# Nanobody edits against a NifU C-terminal domain protein

The target was the NIF system FeS cluster assembly NifU C-terminal domain-containing protein from the Patescibacteria group.

Target sequence: MDQYQLTLKEVTDMFESCGCNANVSTPSSSQVVLTIQGPVSICPSSIFEEHVERAKELMQVAYPNISFHVEVVETEL

Starting nanobody, numbered sequentially like the target: QVQLVESGGGLVQAGGSLRLSCAASGFTFSRTMMWWYRQAPGKEREWVAAIYGNDLFTWYADSVKGRFTISRDNAKNTVYLQMNSLKPEDTAVYYCNVILKDPNGHPYQYWGQGTQVTVSA

Predicted starting complex, target first:
Amino acid sequence: MDQYQLTLKEVTDMFESCGCNANVSTPSSSQVVLTIQGPVSICPSSIFEEHVERAKELMQVAYPNISFHVEVVETEL
Amino acid sequence: QVQLVESGGGLVQAGGSLRLSCAASGFTFSRTMMWWYRQAPGKEREWVAAIYGNDLFTWYADSVKGRFTISRDNAKNTVYLQMNSLKPEDTAVYYCNVILKDPNGHPYQYWGQGTQVTVSA
């Protein structure tokens, strides 16, 4: 598994560990979208925001030329 | 079978300290996010602290920052809440919590029975 895939796994594992589903899509060669689907509102907003910021930081450091976006889809338990 | 068992609650005077424990079983503990909540009589359950299992990242509600410390021992499948400088407003039943996904990816919240903390003026 190359470094890109390991970085994405670390990012997705952060969200999976709190019960969300995390999916990665690549709309273009320079864009990555992380879609977080789950009961996000159960999570205190400060924790969710820190997970999003950590994901952005990991991607920015590893791949500074990739535009990384996070999308959130709230679902009920 | 997922089980969470809280212990360590009791009666303490304001300014005192208590250490709560939550023994976990029935799931893979070491990489899970673990949560502490509390509920005072007649109030909604509120979040207190959280810990992320693989990197020991910790988070706290503003009302407890600097006074409470969450920690874990993966060898004992146990999460702890060290509560210092306790105030009467910390009086509540304290619960640990985990969110786990079933084989279809559907998340479920699991709670322990709670442990009572009473802080007298």

All structures and outcomes below are a structural model's predictions, unverified by measurement.

## F57Y

The binder's F57, in CDR2, lay against target R54. The F57Y mutant's predicted affinity was about the same as that of the starting design, which remained the running best. Tyrosine kept the R54 contact, suggesting that the added hydroxyl mattered little.

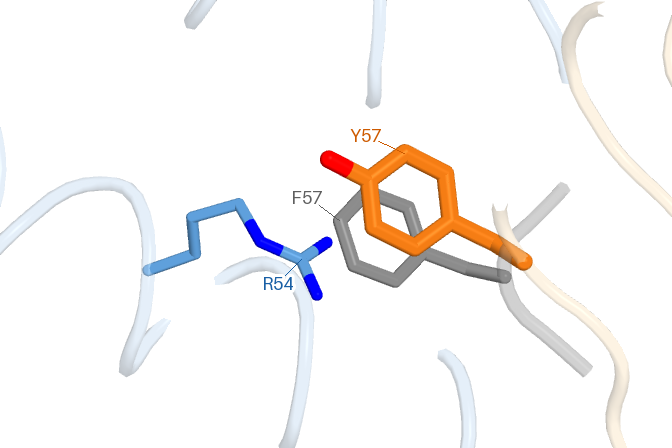
F57Y beside target R54, with the old side chain gray, the new one orange and the target blue. These views use one predicted model apiece and draw its polar contacts as dashes; the discussion ignores those that don't recur across predictions.

## H106R

H106, in CDR3, had no consistent contact with the target. When H106R was introduced, modelled binding was essentially unchanged, and the edit was not kept. Arginine only grazed target L77, probably too lightly to matter.

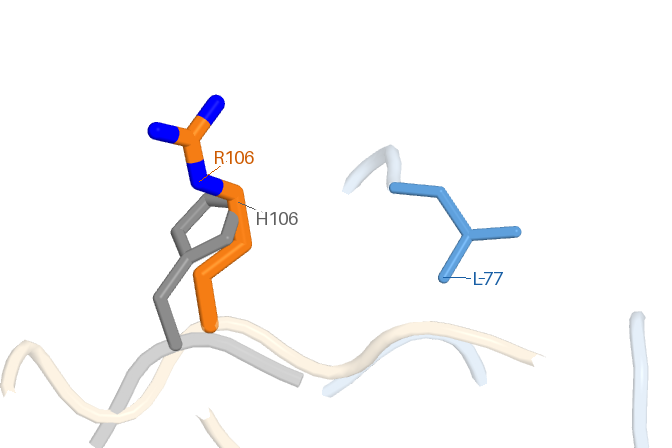
H106R with target L77.

## F57W and K101D

F57 contacted target R54. K101, in CDR3, formed a salt bridge with target E16, lay against G19, and hydrogen-bonded to N21 and the C20 backbone. Together, F57W and K101D likely disfavored complex formation and were dropped. The mutant could not be reliably placed on the target. Aspartate may have repelled E16, but the larger tryptophan could also have contributed.

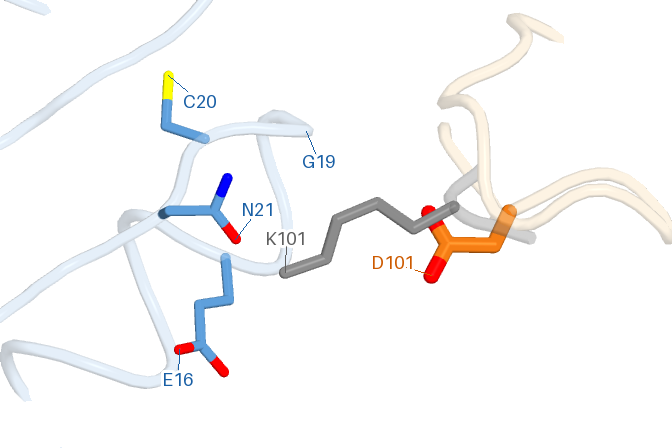
K101D with target E16, G19, C20 and N21.

## Y52L

Y52, in CDR2, rested on target M14 and S17. With Y52L, the binder's engagement was predicted to be impaired, so tyrosine stayed. The mutant's binding geometry was uncertain. Leucine may have been a poor substitute for a flat ring against this helical surface.

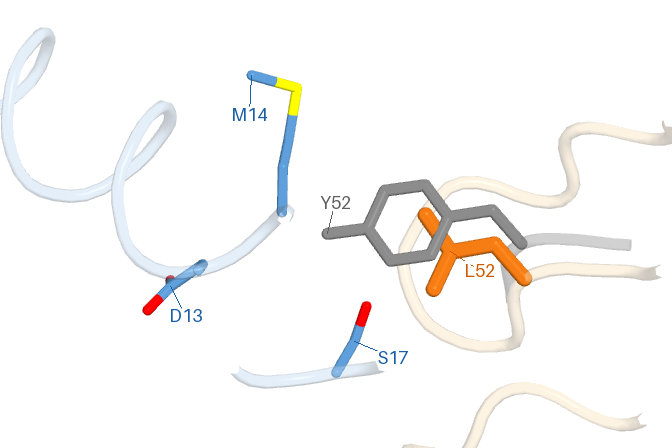
Y52L with target D13, M14 and S17.

## M33L

M33, in CDR1, contacted target S17 and I47. The M33L mutant's computed affinity was lower than that of the running best, and it was set aside. No dependable arrangement emerged. Both side chains are hydrophobic, so the site may have needed methionine's flexible, unbranched shape.

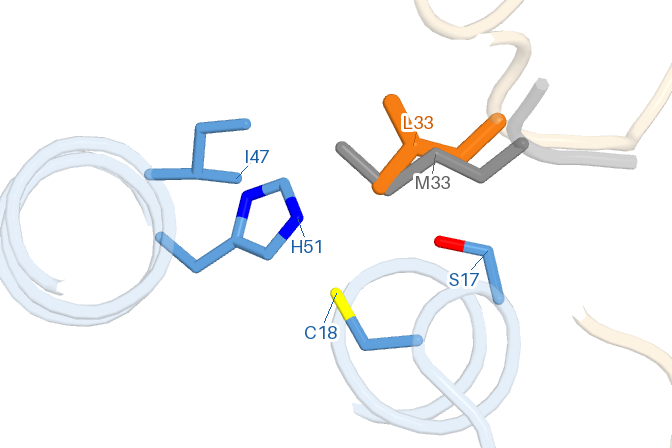
M33L with target S17, C18, I47 and H51.

## D55R

D55, in CDR2, only brushed target R54. Introducing D55R weakened predicted binding, and aspartate was retained. The mutant's position was unresolved, but the charge reversal plausibly replaced a weak attraction to R54 with repulsion.

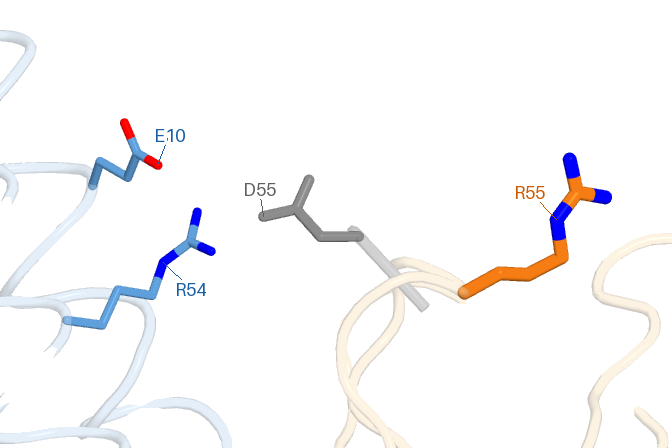
D55R, laid onto the earlier design's pose, with target E10 and R54.

## G105K

G105, in CDR3, made marginal contact with target N21. G105K likely left complex formation unaffected and was not adopted. Lysine settled against N21, where the gain in contact may have been too small to count.

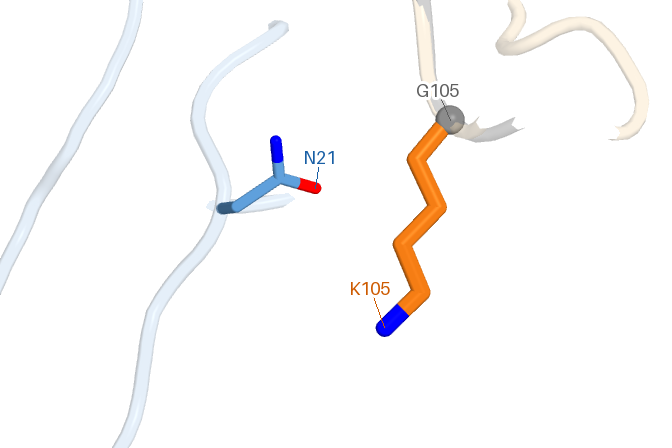
G105K with target N21.

## G53K

G53, in CDR2, made no lasting contact with the target. With G53K, engagement was predicted to be enhanced, and this mutant became the running best. Lysine formed a salt bridge with target D13, which probably outweighed the loss of a contact between binder I99 and target C18.

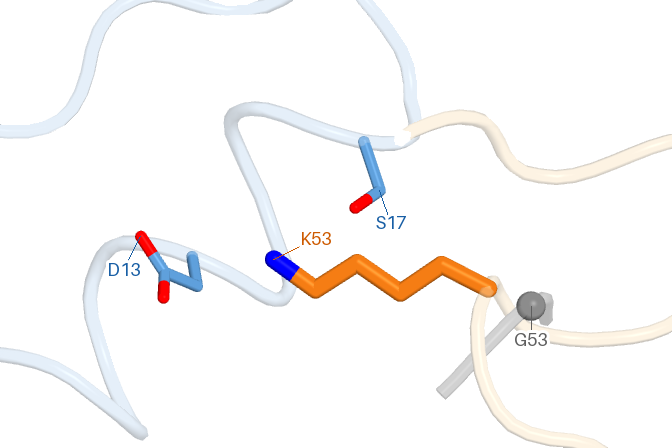
G53K with target D13 and S17.

## K53N and P107I

K53 paired with target D13, while P107, in CDR3, lay against target G19, P39 and I42. The mutant carrying K53N and P107I had lower predicted affinity than the running best and was discarded. Its placement was unreliable. Asparagine lacked the charge for a salt bridge and isoleucine lacked proline's backbone constraint, so either could have been responsible.

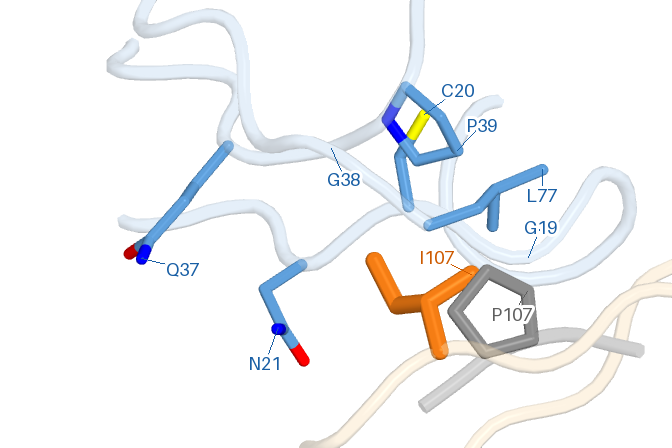
P107I with target residues including G19, P39 and L77.

## M33A and Y52W

M33 touched target S17 and I47. Y52 contacted target M14 and S17 and hydrogen-bonded to the M14 backbone. When M33A and Y52W were introduced, modelled binding was greatly weakened, and neither was kept. No well-defined complex resulted. Alanine may have left a cavity, while tryptophan removed the hydroxyl and added bulk, but their effects could not be separated.

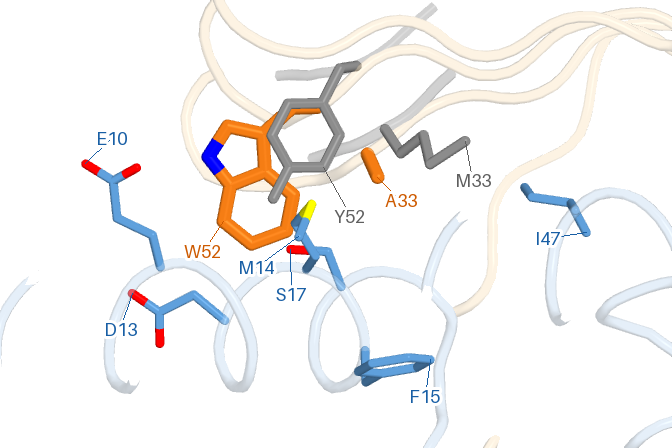
Y52W and M33A with target residues including M14, S17 and I47.

## K101Y

K101 still paired with target E16 and contacted G19, C20 and N21. K101Y was predicted to strongly disfavor complex formation, so lysine stayed. The model could not settle on a binding geometry. A rigid aromatic ring may have fitted poorly where a slender chain had lain along the target loop.

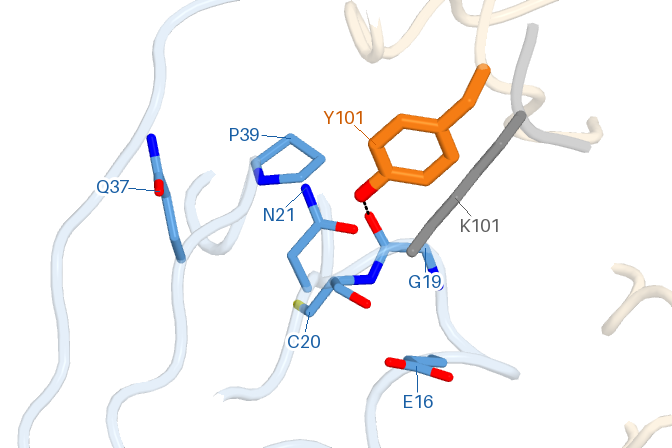
K101Y with target residues including E16, G19, C20 and N21.

## F57G and I99T

F57 lay against target R54, and I99, in CDR3, against target I42. With F57G and I99T, predicted engagement was severely impaired, and the pair was rejected. The mutant had no reliable docked position. Both edits removed nonpolar surface, a plausible cause, although neither was tested alone.

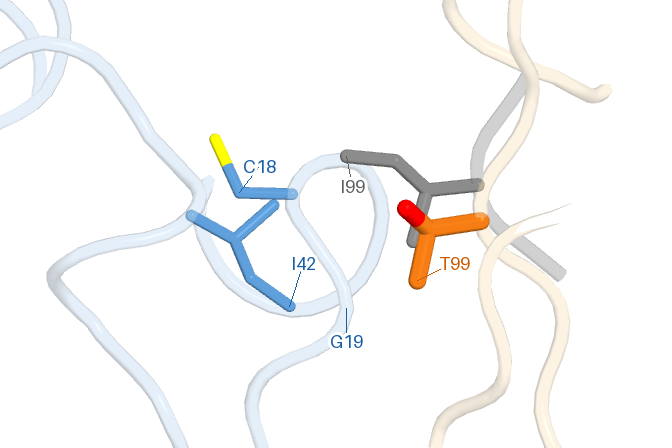
I99T with target C18, G19 and I42.

## R31S and K101L

R31, in CDR1, had no persistent target contact, whereas K101 retained its polar bonds to target E16, C20 and N21. The mutant carrying R31S and K101L had higher computed affinity than the running best and replaced it.

S31 grazed target S17, and L101 lay against target G19 without lysine's polar bonds. Binder M33 gained contact with target C18 and a hydrogen bond between its backbone and that of S17, while binder I99 reached G19. Binder W35, P107 and Q109 lost contact with target C18, G19 and I42, respectively. The salt bridge thus appeared dispensable. A compact hydrophobic side chain may have suited position 101 better than an acid or a ring, but the gain could not be assigned to either edit.

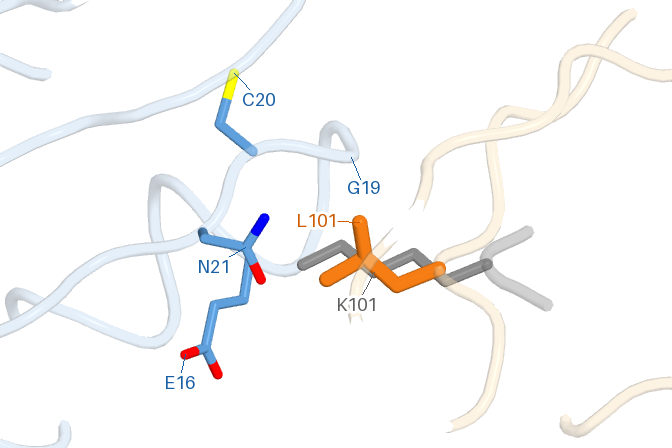
K101L with target E16, G19, C20 and N21.

## S31T

S31 lightly touched target S17. Introducing S31T left predicted binding essentially unchanged, so serine remained. Threonine made similarly faint contact, and binder Y52 gained a hydrogen bond to the target's M14 backbone. The extra methyl group apparently had little to do at this peripheral site.

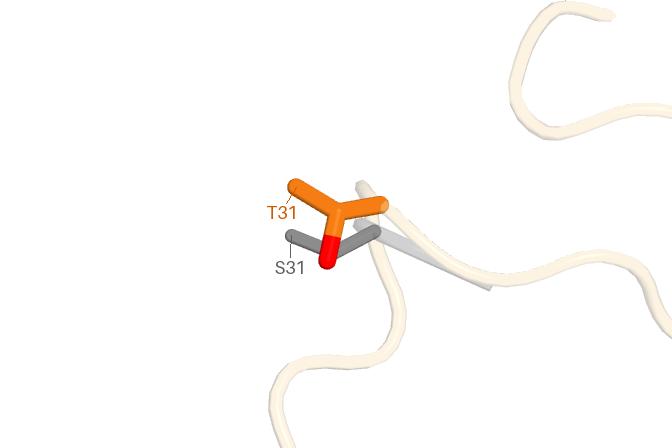
S31T, with no target residue close enough to be drawn.

## W59F and I99Y

W59, in CDR2, lay against target I47 and H51 and hydrogen-bonded to E50. I99 contacted target G19 and I42. W59F with I99Y likely disfavored complex formation strongly, and both were dropped. The mutant's orientation was uncertain. Phenylalanine could not donate the hydrogen bond, and tyrosine may have crowded the space near I42; either might explain the decline.

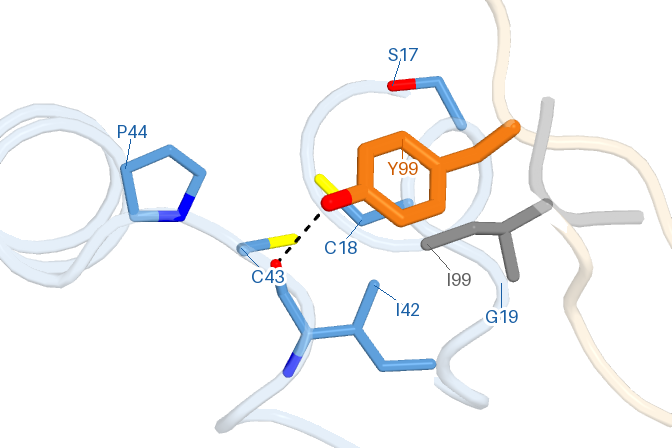
I99Y with target residues including C18, G19 and I42.

## T32Y

T32, in CDR1, just reached target S17. With T32Y, engagement was predicted to be enhanced, making this mutant the running best. The ring rested on S17, while binder M33 gained contact with target H51 and binder W35 with target C43. The larger side chain probably improved the fit against the helix bearing S17.

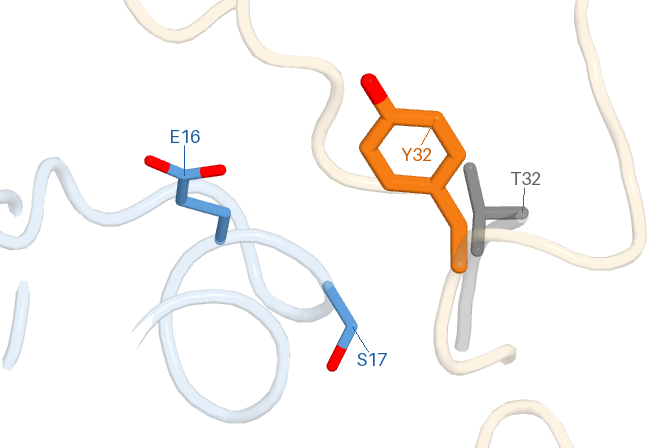
T32Y with target E16 and S17.

## N54D and Y108H

Neither the binder's N54, in CDR2, nor its Y108, in CDR3, contacted the target consistently. The mutant carrying N54D and Y108H had higher predicted affinity than the running best and succeeded it. Neither new residue made stable contact either, so the contacts did not explain the gain.

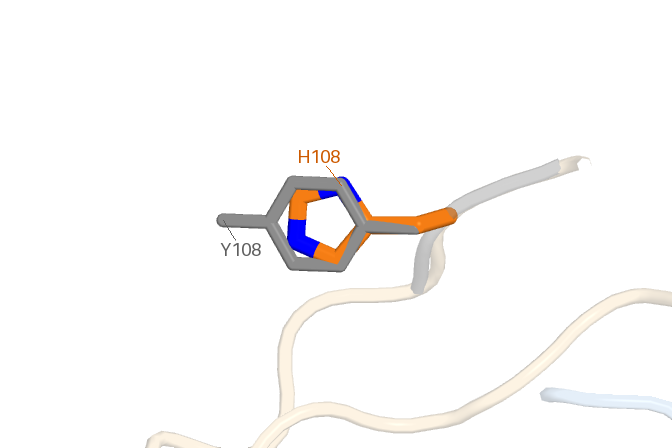
Y108H, with no target residue close enough to be drawn.

## The final design

The best design overall carried R31S, T32Y, G53K, N54D, K101L and Y108H. Its predicted binding was far better than that of the starting design, and its interface was modelled with confidence.

Final sequence: QVQLVESGGGLVQAGGSLRLSCAASGFTFSSYMMWWYRQAPGKEREWVAAIYKDDLFTWYADSVKGRFTISRDNAKNTVYLQMNSLKPEDTAVYYCNVILLDPNGHPHQYWGQGTQVTVSA

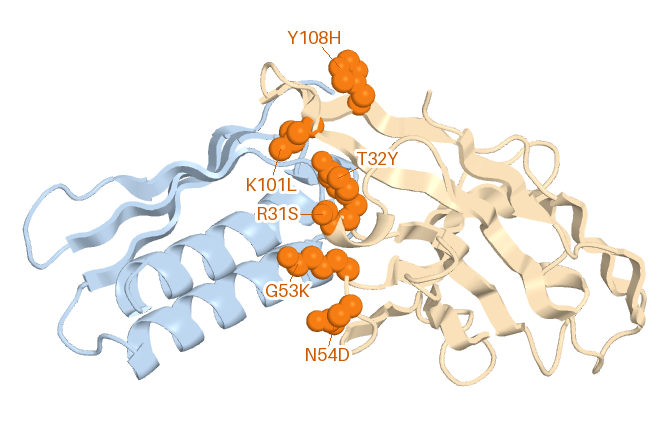
The final complex, with the target pale blue, the binder pale orange and the side chains that differ from the start as orange spheres.

## What the predictions favored against this target

The predictions favored a largely aromatic and hydrophobic binding surface. Binder Y32, M33 and Y52 covered target M14 and S17, with flexible methionine preferred at 33 and tyrosine at 52. Binder W35, W47 and W59 gathered around target I47, and W59 also bonded to E50. Binder Y37 bonded to the target's I42 backbone, though Y37, W35 and W47 were never varied. Either phenylalanine or tyrosine served at binder position 57, against target R54.

In CDR3, medium-sized aliphatic residues, I99 and L101, lay along the target's G19 region, and P107 met target P39 and L77. Lysine was favored at binder position 53, although its salt bridge with target D13 was not among the final design's contacts.

The predictions argued against leucine at binder positions 33 or 52, arginine at 55 and tyrosine at 101. Shrinking M33, F57 or W59, replacing I99 or P107, and placing an acid at 101 also fared poorly, but only in paired edits, so those cautions were less certain.